An exposed leucine stands on a helix of PTS sugar transporter subunit IIA, from an Alphaproteobacteria bacterium, with arginines lining the same stretch. That mix of oily and positively charged surface is the site for a 91-residue helical minibinder. Every structure and binding effect described here comes from a model, and none should be taken as a laboratory result.

The target sequence is: MTVPFPLPDITLTAVRAAQVRDVLRQMTGMLEKTHAVDSAAMAQLLMDAETTGGSAIGDGIAVISARVPVDVAPRRLCAFARLERPLAFRGVETHPCDIVYMMVTPEHEAQAHLRDLSAIIRALRDRDFVARLREADTPERVANLFRARDMALTRAA

The binder starts as: MRKTIEEVADRLVDYLDDDEPDEAKELLREAFRRLGGQELPEEALDIILANIKELAQENGGELSVEEVADFIEALYLSGYQAILELYRESQ

Folding the sequences together gives this model.
């Protein structure tokens, strides 16, 4: 299997926020610094998705995704955040989460979106990997953990 | 919730391995009704099955229960509109 893992374009650690909306604004705002995107529209679409469909997958992890108009984001973009204080995210039940993975995908790429989302869910259900993500002390170390995992899986395939 | 999804994926793989697509489709219909309270239209179920079979082709022809469960959870988290867009892309 050689499909690339949807690596985070931005990684944040020690994020402080009182509300889920503030987490999403920080994550999308960082993306806007290096990409031609509409961070406010992205944050709102992701907040709508969290409200409607939920995001919590268990073990303190939220995965939030939305398909967006091309003028909001012209390509798939992902971000990772570790929160200093867990916030309540929707799932089957509301759960406090300290890890947030977000992904936006342009409209008309729903198949790719679902495959990428499936891969993200699998990575974040790996308890040893998540433990390393929680122990990482810099954004760069988080990014390297994702790359190393992706390389290891590609080699084992 | 994940345990329920894994049980559905396991049964789904069995039905698909045995070439029982009608049973697989009915299993998905019931699973989404129970997990999200949504009644999926027939066309959506067909498309979901087609996408699951594509996962098998990309994975060397075999269905992994874990991969199918991840895909079902991705569908659940993405909501009904993602399924509709998947349908439009299949046209």
């Amino acid at each position: 299997m050689t499909v690339p893992f949807p690596l985070p374009d931005i990684t944040l650690t020690a994020v402080r926020a009182a509300q889920v909306r503030d987490v999403l604004r920080q994550m999308t705002g960082m993306l806007e610094k290096t990409h031609a995107v509409d961070s406010a529209a992205m944050a709102q679409l992701l907040m709508d998705a969290e409200t409607t469909g939920g995001s919590a997958i268990g073990d303190g992890i939220a995965v939030i995704s939305a398909r967006v108009p091309v003028d909001v984001a012209p390509r798939r973009l992902c971000a990772f955040a570790r929160l200093e204080r867990p916030l309540a995210f929707r799932g089957v039940e509301t759960h406090p989460c300290d890890i947030v993975y977000m992904m936006v995908t342009p409209e008309h790429e729903a198949q790719a979106h679902l495959r990428d989302l499936s891969a993200i869910i699998r990575a974040l259900r790996d308890r040893d990997f998540v433990a390393r993500l929680r122990e990482a002390d810099t954004p760069e170390r988080v990014a390297n953990l994702f790359r190393a995992r992706d390389m290891a899986l590609t080699r084992a395939a | 919730m994940r345990k329920t999804i894994e049980e559905v994926a396991d049964r789904l793989v069995d039905y698909l391995d045995d070439d029982e697509p009608d049973e697989a489709k009915e299993l998905l219909r019931e699973a989404f009704r129970r997990l999200g309270g949504q009644e999926l239209p027939e066309e959506a179920l067909d498309i979901i099955l087609a996408n699951i079979k594509e996962l098998a082709q990309e994975n060397g022809g075999e269905l992994s229960v874990e991969e199918v469960a991840d895909f079902i959870e991705a569908l659940y988290l993405s909501g009904y509109q993602a399924i509709l867009e998947l349908y439009r892309e299949s046209q």

The binder's fourth helix lies against target L114, L117, S118 and I121, while acidic binder side chains meet target R67, R115, R122 and R125. Each step makes one change to the current lead, initially this starting design.

## Step 1: R2D

Should a positive charge facing another be reversed? R2D replaces a first-helix arginine that rests against target R125. The swap is predicted to destabilize the complex sharply. D2 makes no lasting contact, and although binder D70 picks up R125, the binder loses links to target V92, Q111 and R115. The arginine's long chain may be worth more than its charge costs.

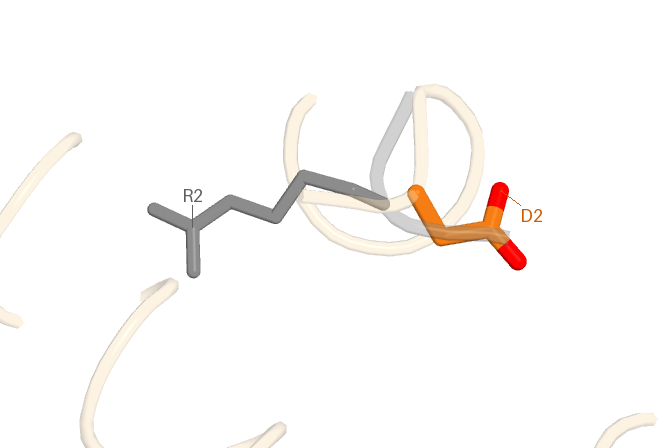
R2D, with the old side chain in gray and the new in orange; target residues, blue in these close-ups, are too distant to appear. Only one of the repeated predictions is pictured each time, with dashes for its possible hydrogen bonds; the description keeps to bonds found in a majority of the models.

## Step 2: E89Y

What does a ring do near the binder's tail? E89Y changes a fifth-helix glutamate that touches target H108 and hydrogen-bonds to the backbone of E109 and A110. The result is a predicted destabilization. Y89 finds no regular partner, probably because tyrosine cannot reproduce a carboxylate's hold on backbone NH groups.

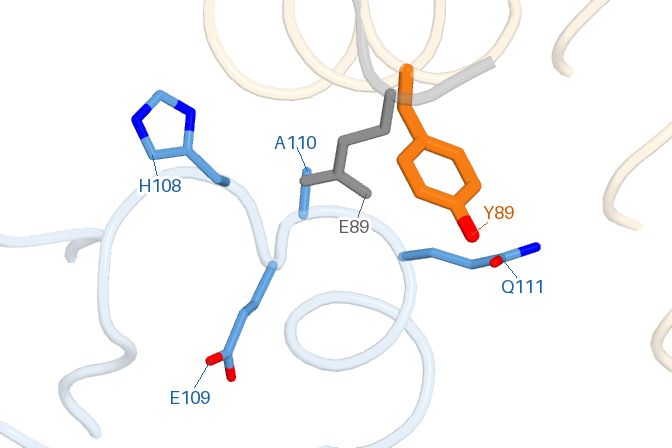
E89Y beside target H108, E109, A110 and Q111.

## Step 3: L77E

Can the fourth helix take another acid? L77E replaces a leucine nestled against target S55 and I121. This is predicted to destabilize the complex severely. The model cannot place the variant reliably, plausibly because a charge would have to shed water to sit against isoleucine.

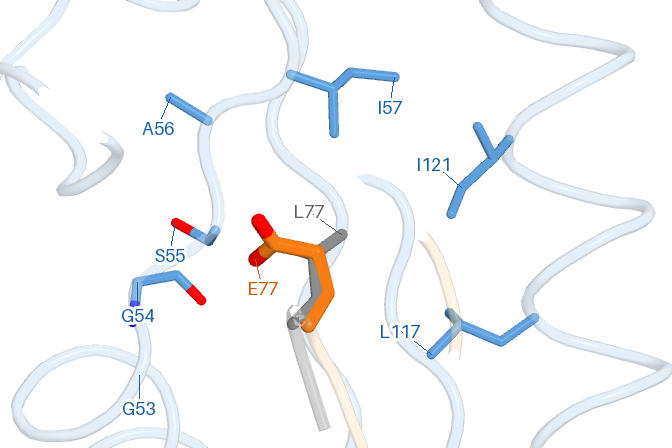
L77E overlaid on the lead's pose, near target S55, I57, L117 and I121.

## Step 4: D70E

Does the length of an acid matter? D70E extends a fourth-helix aspartate that touches target S118 and R122. The complex is predicted to be less stable. E70 forms a salt bridge with R125 instead, and the binder shifts, gaining contacts through I47 and N51 but losing R2's contact with R125 and N51's hydrogen bond to Q111. The extra reach seems to favor a poorer alignment.

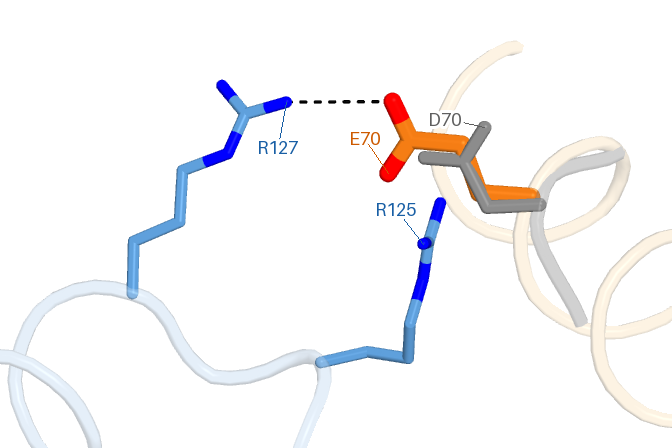
D70E with target R125 and R127.

## Step 5: A74M

Is there room for more at the center? A74M enlarges a fourth-helix alanine lying against target L117 and S118. A large destabilization is predicted, and no dependable binding arrangement emerges. The helices probably approach too closely here to admit methionine.

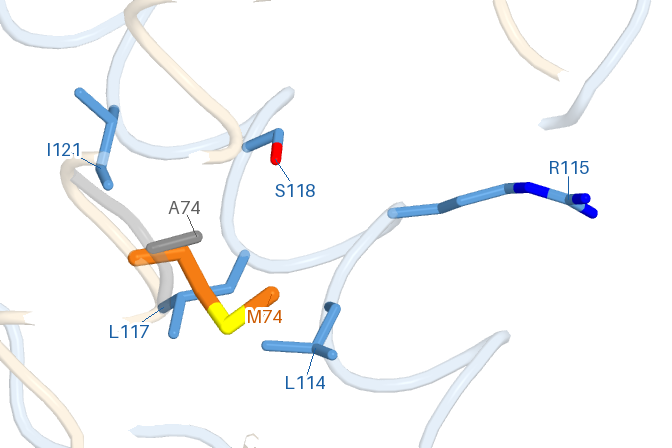
A74M overlaid on the lead's pose, near target L114, L117, S118 and I121.

## Step 6: E67K

How much rests on one salt bridge? E67K reverses the charge of a fourth-helix glutamate paired with target R122. Predicted stability is about the same, and the change is not kept. K67 has no consistent contact and the binder sits differently, so the tie does not show that the bridge is dispensable in the original pose.

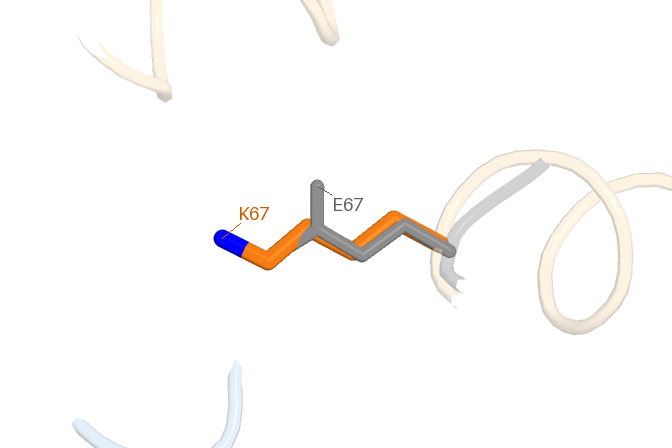
E67K, with no target residue near enough to draw.

## Step 7: F71Y

What difference does a hydroxyl make? F71Y adds one to the fourth-helix ring that leans on target L114. It is predicted to stabilize the complex, and the variant becomes the current lead.

Y71 still covers L114. Binder A82 and E85 now touch target A110, and E85 hydrogen-bonds to the H108 backbone, while the E54 bond to Q111 and E89's packing against H108 disappear. The hydroxyl has no evident target partner, so the benefit may come from a subtle reseating.

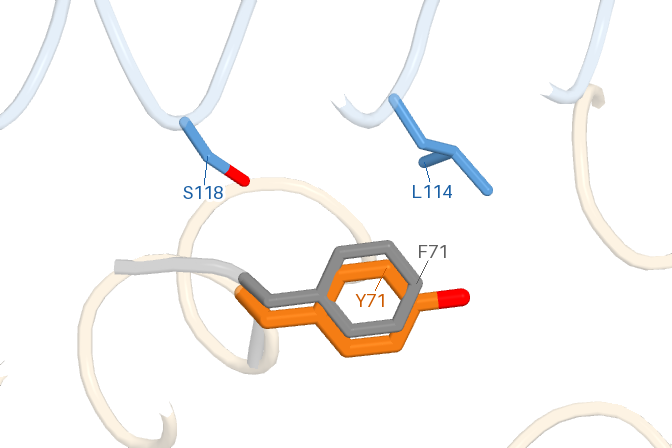
F71Y beside target L114 and S118.

## Step 8: S78A

And what about taking a hydroxyl away? S78A trims a fourth-helix serine that grazes target H113, L114 and L117. The model predicts a more stable complex, so A78 joins Y71 in the current lead.

A78 brushes the same residues and R67. Binder Y71 gains a backbone hydrogen bond to target S118, L86 settles against L114 and E89 returns to H108, though A82's contacts and E85's bond to H108 go. Alanine favors helices and needs no hydrogen-bond partner, which likely suits this leucine-lined spot.

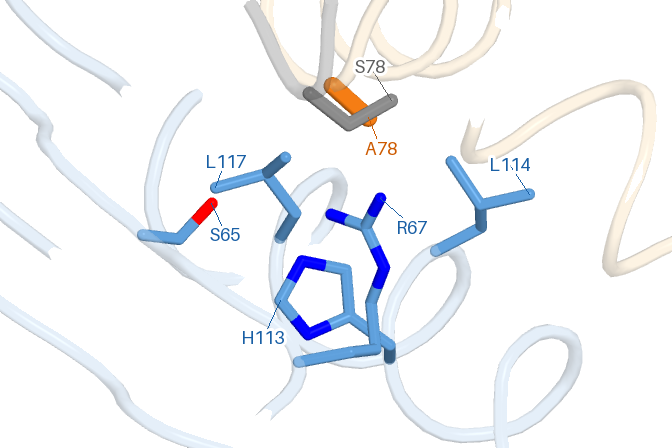
S78A among target R67, H113, L114 and L117.

## Step 9: L55M

Does a residue outside the contact surface count? L55M changes a third-helix leucine with no persistent hold on the target. It is predicted to destabilize the complex greatly. M55 makes no lasting contact either, so the interface offers no explanation, though the binder's own packing might suffer.

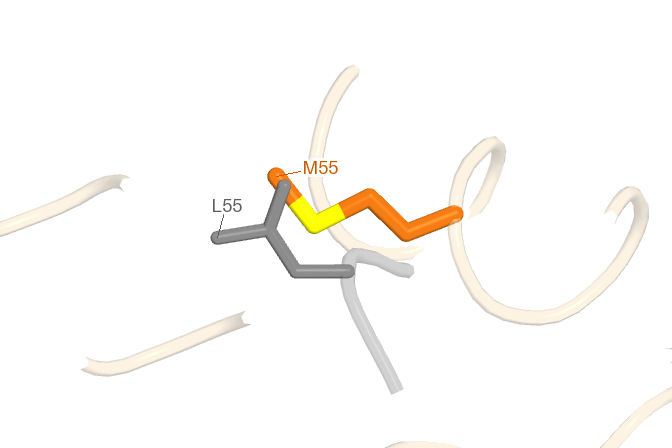
L55M, with no target residue in drawing range.

## Step 10: I47A

Can a side chain on the same helix shrink? I47A cuts back an isoleucine that has no regular target partner. Predicted stability falls steeply. A47 also stays clear of the target, and binder Y71 loses its backbone bond to target S118. Isoleucine may help brace the helices that do make contact.

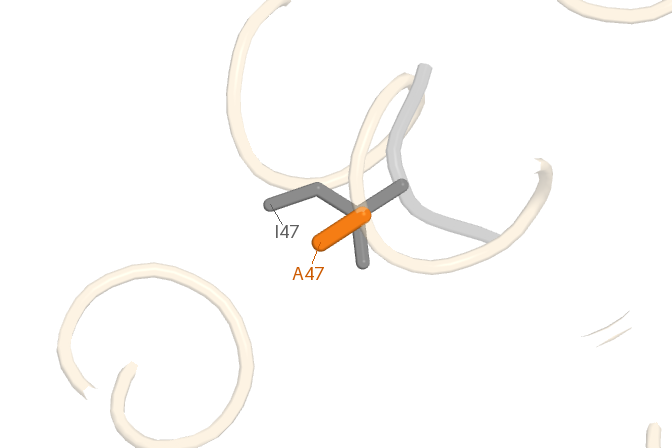
I47A, with no target residue close enough to show.

## Step 11: L77N

How does a neutral polar group fare at position 77? L77N replaces the leucine, which now touches target I57 as well as S55 and I121. This too is predicted to destabilize the complex heavily, leaving its arrangement uncertain. Since glutamate and asparagine both fare badly, the likely common cause is the loss of an oily side chain between two isoleucines.

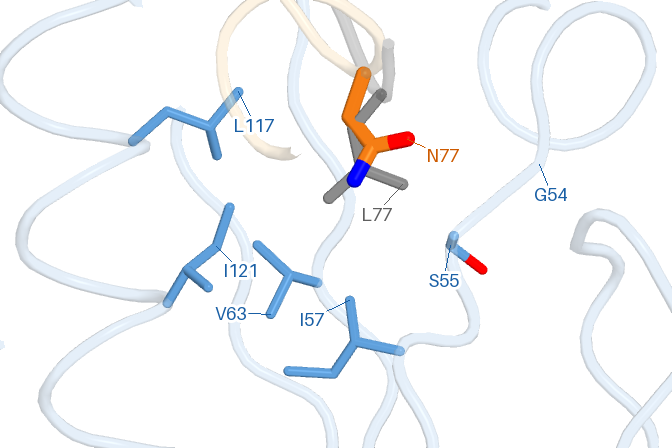
L77N overlaid on the lead's pose, near target S55, I57, V63 and I121.

## Step 12: L86F

Will one hydrophobic residue substitute for another? L86F puts a ring in place of the fifth-helix leucine that meets target A110, Q111 and L114. A major loss of stability is predicted, with no trustworthy placement of the binder. Phenylalanine may be too broad and rigid for the space.

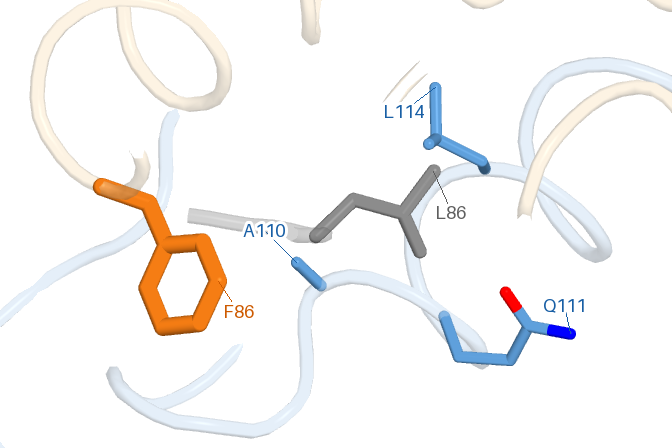
L86F overlaid on the lead's pose, beside target A110, Q111 and L114.

## Step 13: N51E

What happens when an amide becomes a longer acid? N51E changes a third-helix asparagine hydrogen-bonded to target Q111. This is predicted to stabilize the complex, and the current lead now carries E51, Y71 and A78.

E51 keeps the hydrogen bond, presses against Q111 and adds a salt bridge to R115. Binder E89 also gains a bond to the target's H108 backbone. Glutamate apparently has the reach and charge to serve two neighbors at once.

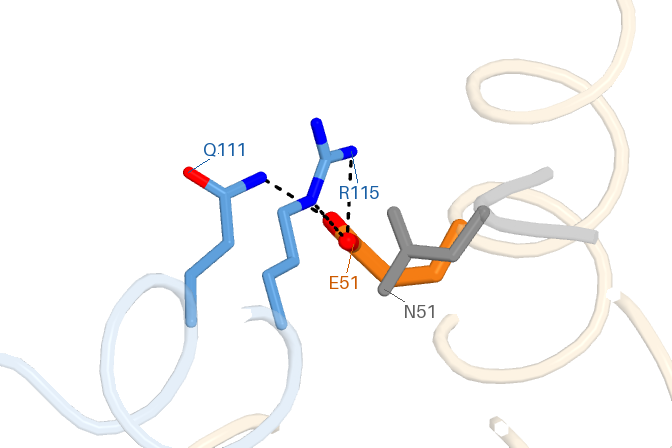
N51E with target Q111 and R115.

## Step 14: L55M

Does methionine behave differently with E51 one turn away? L55M again replaces a leucine that keeps off the target. Once more, the predicted destabilization is large. M55 touches target R115 this time, yet the outcome is the same with or without that contact, suggesting that leucine matters within the binder.

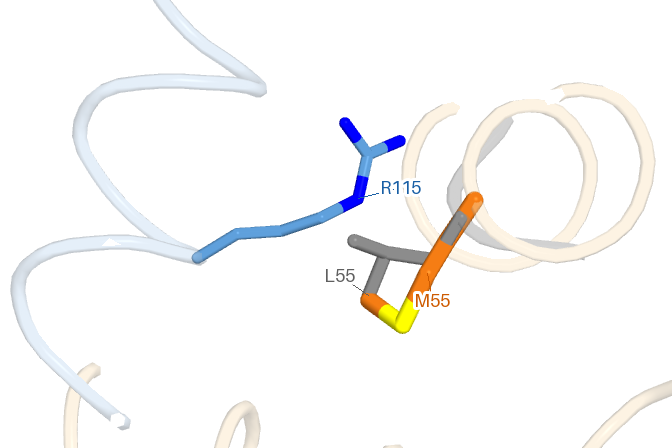
L55M beside target R115.

## Step 15: S64D

What would an acid do in the loop before the fourth helix? S64D replaces a serine with no sustained target contact. The complex is predicted to be far less stable. D64 does form a salt bridge with target R122, while binder E89 loses its bond to the H108 backbone. The contacts hardly explain so large a drop; perhaps aspartate disturbs the loop or crowds nearby acids.

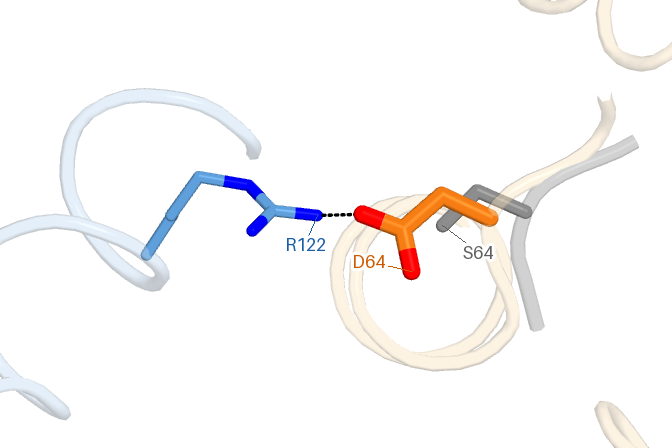
S64D with target R122.

## Step 16: E42D

Does acid length matter away from the interface? E42D shortens a third-helix glutamate that has no fixed partner on the target. Predicted stability is essentially unchanged, and the lead keeps E42. D42 remains out of contact, and binder E89's bond to the H108 backbone lapses without evident cost. Preserving the charge may be enough here.

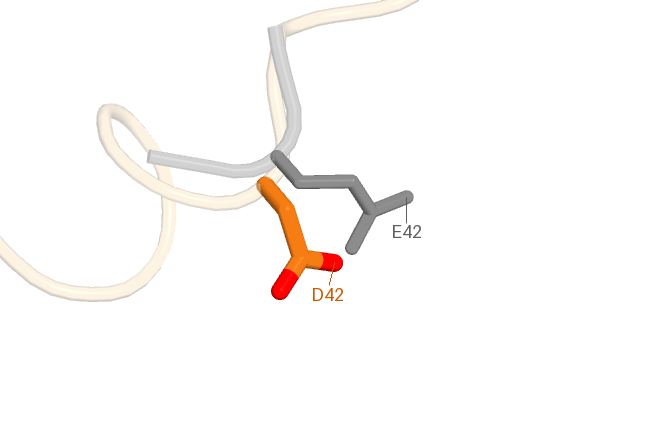
E42D, with no target residue near enough to appear.

## Step 17: A78N

How does position 78 respond to an amide? A78N enlarges the alanine that skims target R67, H113, L114 and L117. The change is predicted to destabilize the complex strongly. N78 touches target G53, and binder E54 and A82 regain contacts, but Y71 loses S118, L86 loses L114 and E89 loses its H108 bond. With alanine ahead of both serine and asparagine, the spot appears to prefer something small and nonpolar.

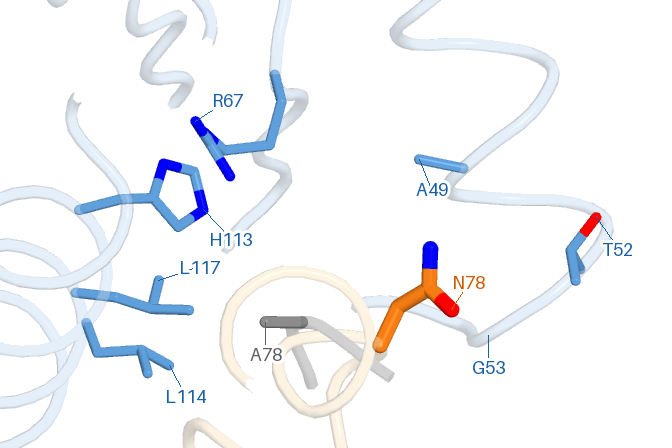
A78N among target G53, R67, H113, L114 and L117.

## What this target wants

The best design combines N51E, F71Y and S78A. It is predicted to form a far more stable complex than the start, with a confidently modelled interface.

Its sequence is: MRKTIEEVADRLVDYLDDDEPDEAKELLREAFRRLGGQELPEEALDIILAEIKELAQENGGELSVEEVADYIEALYLAGYQAILELYRESQ

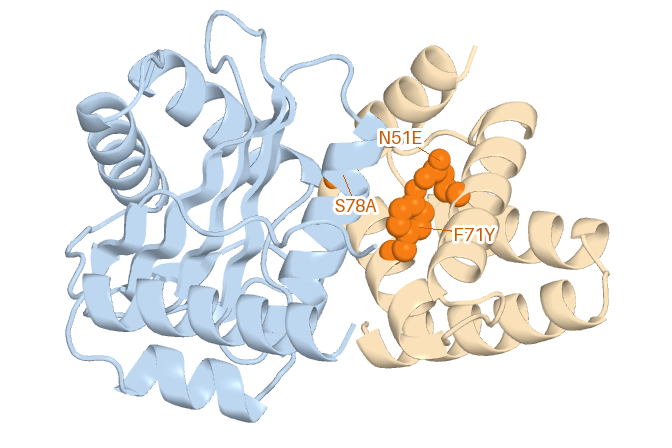
The final complex, with the target pale blue, the binder pale orange and the changed side chains as orange spheres.

The predictions favor a closely fitted, largely nonpolar center. Binder Y71, L75 and L86 gather around target L114, L77 meets I57 and I121, and alanines at 74 and 78 leave room for the target helix.

Around that center, they favor well-placed acids: binder E51, E54 and E58 at target R115, E67 and D70 at R122, E73 at R125, E85 at R67, and E89 along the backbone from H108 to A110. Several of these were never varied, so their individual worth is unknown, and the case for E67 is unsettled.

The predictions argue against polar residues at binder positions 77 and 78, extra bulk at 74 and 86, a longer acid at 70 and a ring at 89. They also favor keeping I47 and L55, although neither holds the target directly. Nearby arginines do not justify acids everywhere: aspartate at either 2 or 64 is predicted to weaken the complex greatly, even though a new salt bridge appears.